Student: How does a small helical binder grip a site where charged and polar side chains mingle with exposed backbone and small greasy patches? Burying polar groups costs them their water, so each needs a partner. The target is an AbrB/MazE/SpoVT family DNA-binding domain-containing protein from Bacteroidota, and the binder has 90 residues.

Target: MEKMTIKNKRLKMSPGGVVTLNVATRKALGMKVNEPANVSVTVDDNCIVINGNLEADKKTWRVSKSGQLVINAEAKELLSKNEHRHYWVMLDDNKREARLMPY

Starting binder: SEDQEGLLDVLKWLIDALEEAAKGKVDNPQQILDQLKNVKLPNPKYAAKLEEGKAIVEAAIKEGTKAAYKKKAKELKKLRKEVAKMSDDQ

This is the structural model for those sequences.
């Protein structure tokens, strides 16, 4: 089982819509250390789903070399429903997936 | 302030993007502007600085050379330092 849960009260979206993906999250997505990458970002059942497996002709989002990601409008709205914009992270490196869950 | 912290994060993301573009590590620079469209800040003082940052990035992409990306990344670094010194009570 390669799922990993990350709970840290400092995990929150900044008001500009930026989330910071830690090293464990970036590795689960298939990113190389200190390199930028493209990911997909979708909203599914009250969570943000980030995936490192890219589909042709689908829009991608850039993760910076330091792990910063400006998320899409739907994902931003989801996190903005909560006063502090906190989230926790569930990783599944077999799927190259990170789920950001509001709380 | 939260808007200040949010803007500092966005500017760091932009600086990294332009530096990576200067190294040829950005396949689609328009993606940067597309993602930036989602960024909105309620405080008009910080929103104005965000618009300055957007204009710098637009100029870099319009020119599209490695030299332009490097120069505009330096301009963003100066802007970010300026934002870091701002106070909400001004």
């Amino acid at each position: 089982m390669e799922k990993m849960t990350i709970k840290n009260k400092r995990l929150k979206m900044s008001p500009g819509g930026v989330v910071t993906l830690n090293v464990a999250t970036r590795k689960a997505l298939g990113m190389k250390v200190n390199e930028p990458a493209n990911v997909s970002v979708t909203v599914d059942d009250n969570c943000i789903v980030i995936n490192g497996n890219l589909e042709a002709d689908k829009k991608t989002w850039r993760v910076s070399k330091s792990g910063q990601l400006v998320i899409n409008a739907e994902a931003k709205e989801l996190l903005s429903k909560n006063e502090h914009r906190h989230y926790w992270v569930m990783l599944d490196d077999n799927k190259r997936e990170a789920r950001l869950m509001p709380y | 302030s939260e808007d200040q912290e949010g803007l500092l994060d966005v500017l760091k993301w932009l600086i990294d993007a332009l530096e990576e573009a200067a190294k040829g590590k950005v396949d689609n620079p328009q993606q940067i502007l597309d993602q930036l469209k989602n960024v909105k800040l309620p405080n008009p003082k910080y929103a104005a600085k965000l618009e300055e940052g957007k204009a710098i990035v637009e100029a870099a992409i319009k020119e599209g050379t490695k030299a332009a990306y490097k120069k505009k990344a330096k301009e963003l670094k100066k802007l970010r330092k300026e934002v870091a010194k701002m106070s909400d009570d001004q």

Tutor: Every structure and binding outcome here is computed, and none is measured. Each round mutates the binder and compares it with the reference, the best design so far.

Student: First comes Q31N/L41S. Gln31 hydrogen-bonds to target Asn38 and Thr60 and leans on Arg62; Leu41 rests on target Pro15. What happens to engagement?

Tutor: It is predicted to weaken. Asn31 only grazes Thr60, and Ser41 has no lasting contact. Both shorter side chains probably fall short of their partners.

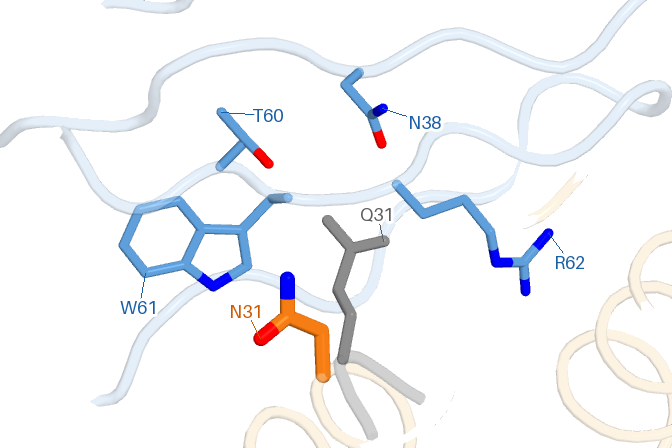
Q31N near target Asn38, Thr60 and Arg62, with the old side chain gray, the new one orange and target residues blue. Throughout, dashed lines are the polar contacts of just the one model drawn; a bond that most other predictions lack is treated as absent in the text.

Student: Glu2 touches target Pro15 and forms a salt bridge with Arg85, while Lys40 skims target Pro15 and Lys76. Is E2M/K40M stronger or weaker?

Tutor: Weaker, as modelled. Met2 keeps Pro15 but cannot form the salt bridge, and Met40 remains peripheral. The lost charge pairing may contribute.

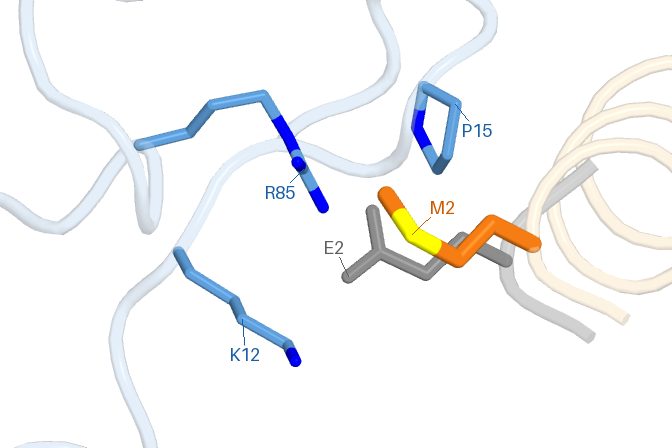
E2M near target Lys12, Pro15 and Arg85.

Student: Lys25 just brushes target Arg62. Is K25Q an improvement?

Tutor: Yes, a predicted improvement, and it becomes the reference. Gln25 settles against target Pro36. Removing a positive charge near the arginine plausibly helps too.

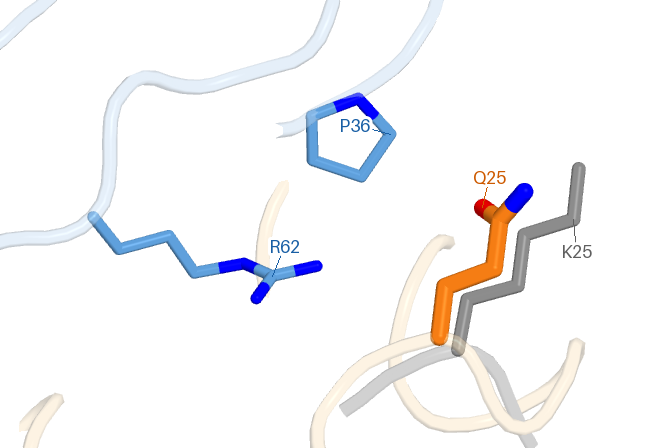
K25Q near target Pro36 and Arg62.

Student: Binder Lys12 lies against target Gln68. How does K12L affect binding strength?

Tutor: Predicted strength decreases. Leucine lies against Gln68 too, so the contacts leave this unexplained.

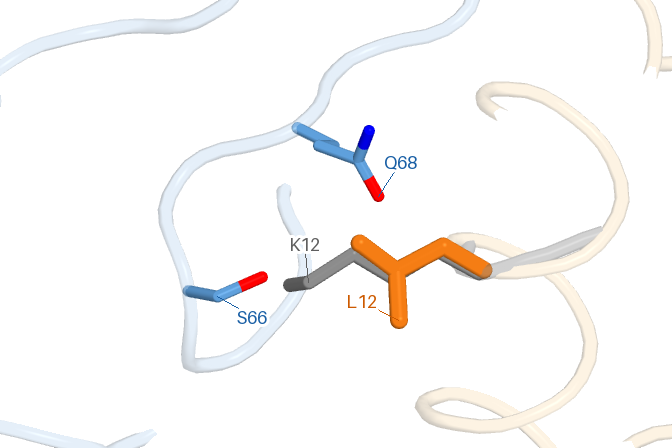
K12L near target Ser66 and Gln68.

Student: In the first helix, Gly6 skims target Ser14 through Gly16. Trp13 covers target Gln68 and Val70 and hydrogen-bonds to the Gln68 backbone. Does G6A/W13F gain or lose affinity?

Tutor: It loses a great deal of predicted affinity. Ala6 meets Pro15 and Phe13 still covers both residues, but the hydrogen bonding to Gln68 disappears. Phenylalanine lacks the indole's size and NH, which may matter, though Ala6 could share the blame.

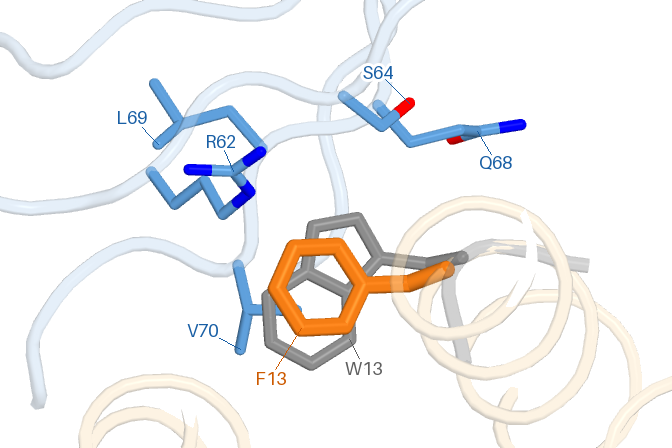
W13F near target Arg62, Gln68 and Val70.

Student: Glu20 forms a salt bridge with target Arg62, hydrogen-bonds to the Lys65 backbone and presses against Pro36 and Lys65. What does E20K do to engagement?

Tutor: Far weaker engagement is predicted. The binder adopts another pose, with Lys20 bonding to target Tyr103. A positive charge probably cannot replace the carboxylate between Arg62 and Lys65.

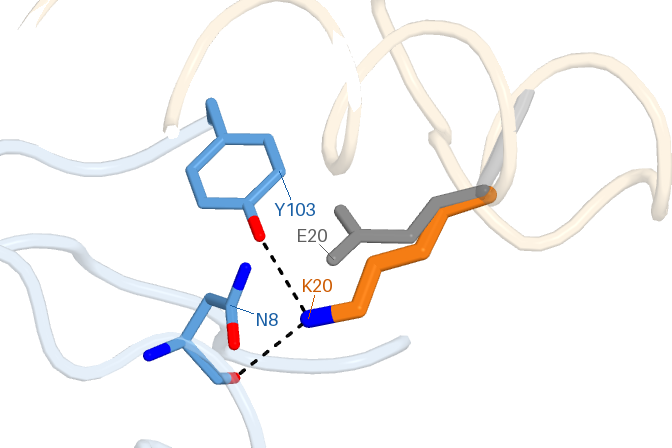
E20K near target Asn8 and Tyr103, with the old binder laid onto the new pose.

Student: W13Y/E51K alters the tryptophan on target Gln68 and Val70, plus a third-helix glutamate without steady contacts. Stronger or weaker?

Tutor: Much weaker in the prediction. Lys51 stays off the target. Tyr13 keeps the packing and bonds to the target's Arg62 backbone, but binder Gln35 loses contacts with Arg62 and Val70. Perhaps the different ring disturbs its neighbour.

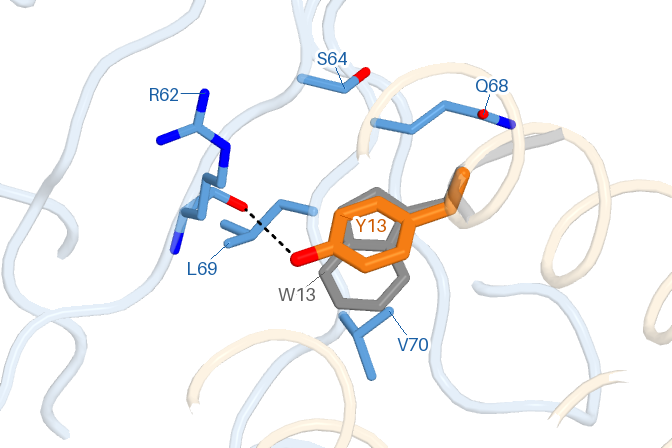
W13Y near target Arg62, Ser64, Gln68 and Val70.

Student: Glu19 pairs with target Lys65, and loop residue Val39 sits on target Gly16. Does E19D/V39Y improve on the reference?

Tutor: It is predicted to, and both mutations carry forward. Asp19 keeps the salt bridge and Tyr39 lies on Gly16, while binder Leu36 gains target Val70 and binder Asn38 leaves Ala73. A flat ring may suit glycine's exposed backbone, but neither mutation earns the credit alone.

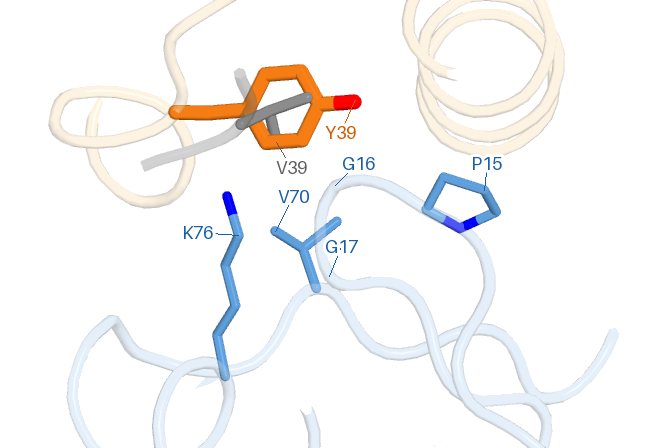
V39Y near target Pro15, Gly16 and Gly17.

Student: Glu2 touches target Pro15. Gln35, in the second helix, lies against target Trp61 and Arg62 and bonds to the Arg62 and Val70 backbone. What is the impact of E2F/Q35V?

Tutor: Computed binding strength falls sharply. The pose changes, leaving Phe2 without a steady partner and Val35 on target Met4 and Met101. Valine's side chain cannot hydrogen-bond, which plausibly undoes the original fit.

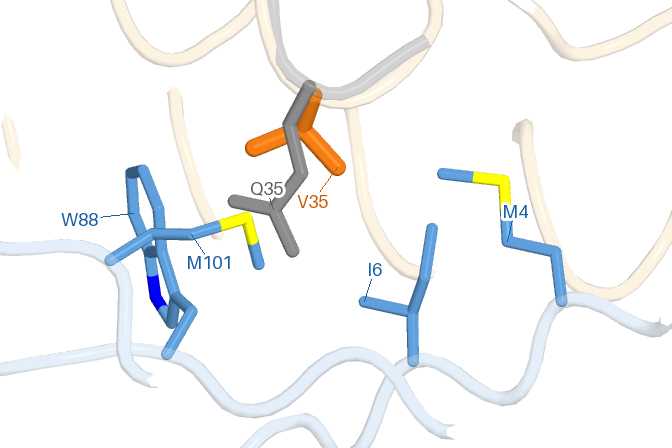
Q35V near target Met4 and Met101, with the old binder laid onto the new pose.

Student: Tyr39 rests on target Gly16. Does Y39H gain or lose affinity?

Tutor: It loses predicted affinity, although His39 keeps that contact and adds a hydrogen bond to the Gly16 backbone. That bond may not repay the cost of stripping water from a smaller, more polar ring.

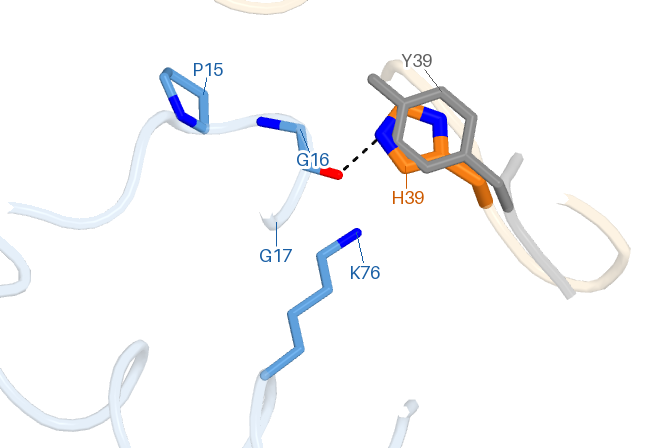
Y39H near target Pro15, Gly16 and Gly17.

Student: E2R/Q35I replaces the glutamate on target Pro15 and the glutamine bonded to the Arg62 and Val70 backbone. What follows for engagement?

Tutor: It probably weakens greatly. In a different modelled pose, Arg2 grazes target Glu2 and Lys3, and Ile35 meets target Trp88 and Met101. Losing the amide is again a suspect, although position 2 also changes both times.

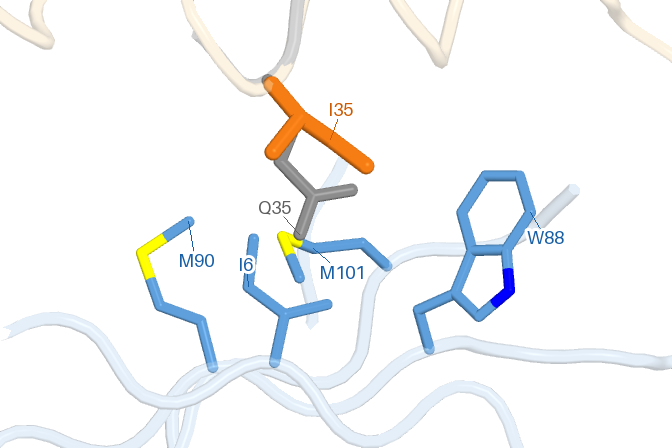
Q35I near target Trp88 and Met101, with the old binder laid onto the new pose.

Student: Binder Lys12 now bonds to target Ser66 besides touching Gln68, and Leu36 contacts target Val70. Is K12E/L36V stronger or weaker?

Tutor: Weaker, by prediction. Val36 keeps Val70, and Glu12 bonds to Gln68 in place of Ser66. Binder Asp16 also lets go of Ser66 and pairs with target Arg62. This rearranged network may fit less well.

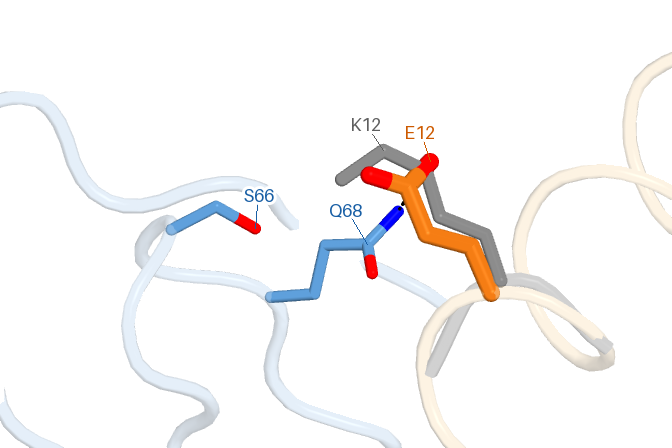
K12E near target Ser66 and Gln68.

Student: Asp16 bonds to target Ser66 and lies along Lys65; Gln31 bonds to target Asn38 and Thr60. Is D16S/Q31T an improvement?

Tutor: No, it is predicted to be a long step backward. Ser16 hardly reaches the target, and Thr31 makes no lasting contact. Both remain polar, so reach seems important, as may Asp16's charge.

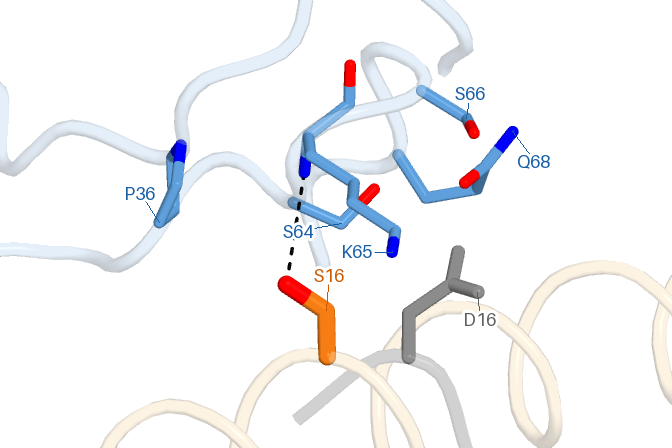
D16S near target Ser64, Lys65 and Ser66.

Student: Glu2 and Glu5 both touch target Pro15. How does E2D/E5T affect binding strength?

Tutor: Predicted strength is about the same, and the reference stays. Asp2 and Thr5 both keep Pro15, suggesting that this edge tolerates shorter side chains.

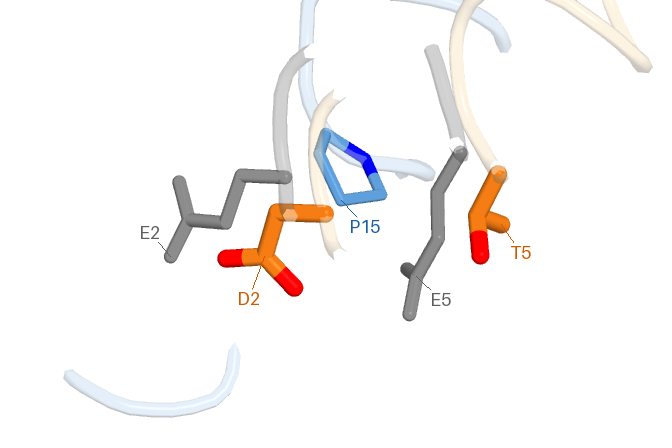
E2D and E5T beside target Pro15.

Student: Trp13 covers target Arg62, Gln68 and Val70, and Asp19 pairs with target Lys65. Does W13Y/D19E gain or lose affinity?

Tutor: The predicted loss is large. Glu19 keeps the salt bridge and Tyr13 makes its earlier contacts, while binder Gln35 again loses hold of target Arg62. The repeated pattern points toward the tyrosine.

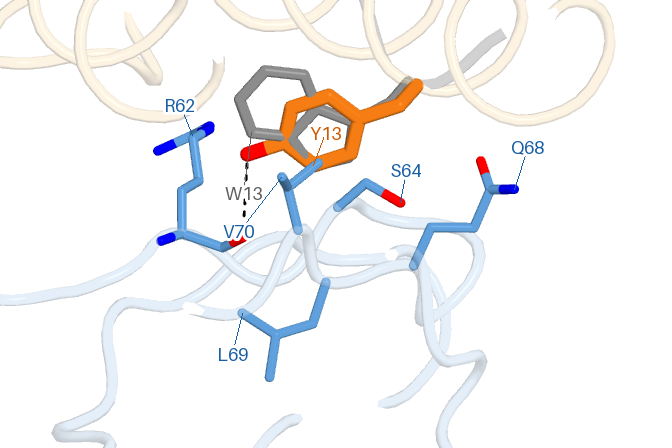
W13Y near target Arg62, Ser64, Gln68 and Val70.

Student: E20Q/Q31W changes the glutamate paired with target Arg62 and the glutamine bonded to target Asn38 and Thr60. What happens to engagement?

Tutor: It is predicted to be far weaker, and no trustworthy pose emerges, so new contacts cannot be read. The missing charge, the added bulk or both could be responsible.

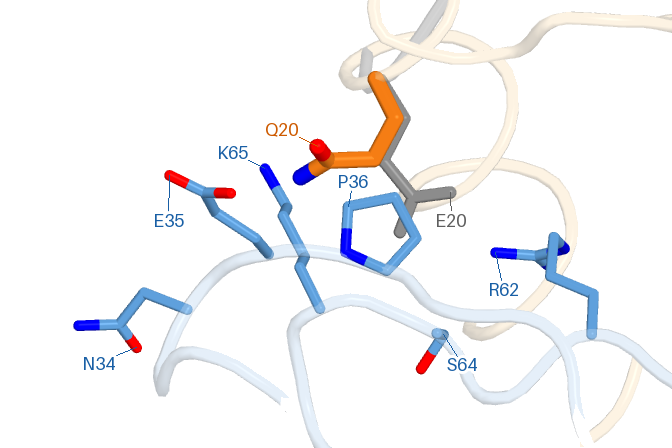
E20Q near target Pro36, Arg62 and Lys65, with the variant laid onto the earlier design's pose.

Student: And E20G alone, at the glutamate contacting target Pro36, Arg62 and Lys65? Stronger or weaker?

Tutor: Far weaker in the model, again without a reliable placement. Glycine may loosen the helix, but the lysine, glutamine and glycine variants all lack the carboxylate, making its loss the simplest explanation.

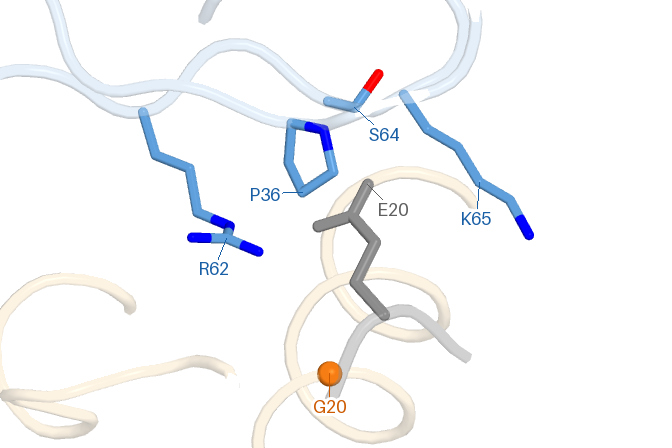
E20G near target Pro36, Arg62 and Lys65.

Student: Binder Lys12 contacts target Ser66 and Gln68, and Asp19 pairs with target Lys65. Is K12H/D19L an improvement?

Tutor: No, a major predicted setback. His12 bonds to Gln68 rather than Ser66, and Leu19 has no steady partner. Losing the salt bridge probably adds to the cost of replacing lysine.

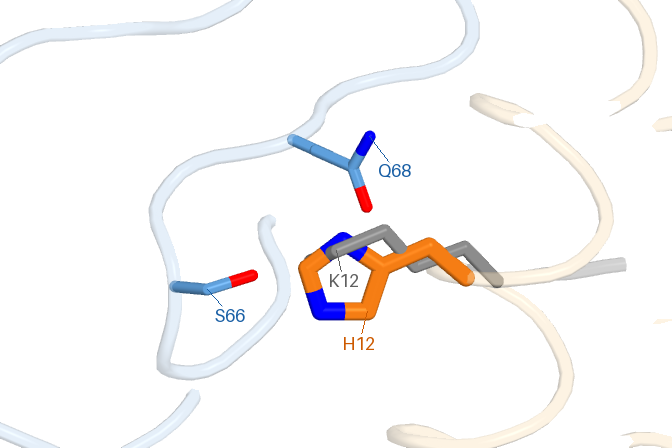
K12H near target Ser66 and Gln68.

Student: Leu50 and Ala67, in the third and fourth helices, make no steady target contact. What does L50Y/A67K do to binding strength?

Tutor: Predicted strength increases, and both mutations are kept. Neither new residue makes steady contact, though binder Asp16 gains target Ser64 and binder Asn38 regains Ala73. An effect through the binder's fold is possible, but the contacts do not establish a cause.

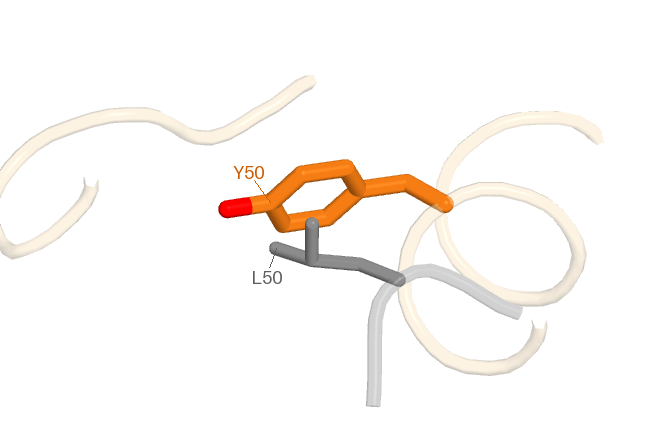
L50Y, with no target residue close enough to be drawn.

Student: Which design is best overall?

Tutor: The one carrying E19D/K25Q/V39Y/L50Y/A67K. It is predicted to bind far better than the start, with a confidently modelled interface.

Final binder: SEDQEGLLDVLKWLIDALDEAAKGQVDNPQQILDQLKNYKLPNPKYAAKYEEGKAIVEAAIKEGTKKAYKKKAKELKKLRKEVAKMSDDQ

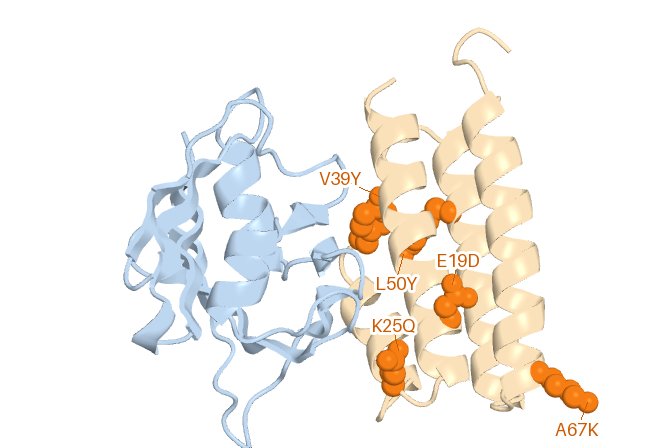
The final complex, with the target pale blue, the binder pale orange and side chains that differ from the start as orange spheres.

Student: So what does this target want from a binder?

Tutor: The predictions favor acidic side chains facing target Arg62, Lys65 and Ser66. Glu20 has the clearest support, alongside Asp16 and an acid at 19. They favor tryptophan at 13, over target Gln68 and Val70, with lysine beside it at 12. Glutamines at 31 and 35 appear to supply the reach and amides needed to bond to the target's backbone, though those positions only change together with others.

Around that core, the predictions favor neutral Gln25 against target Pro36 and Tyr39 over target Gly16, while positions 2 and 5 accept some shortening. They argue against removing or reversing the negative charge at 20, smaller rings at 13, shorter residues at 16 and 31, and hydrophobic replacements at 19 and 35. An extra hydrogen bond, as with His39, does not by itself make a better predicted binder.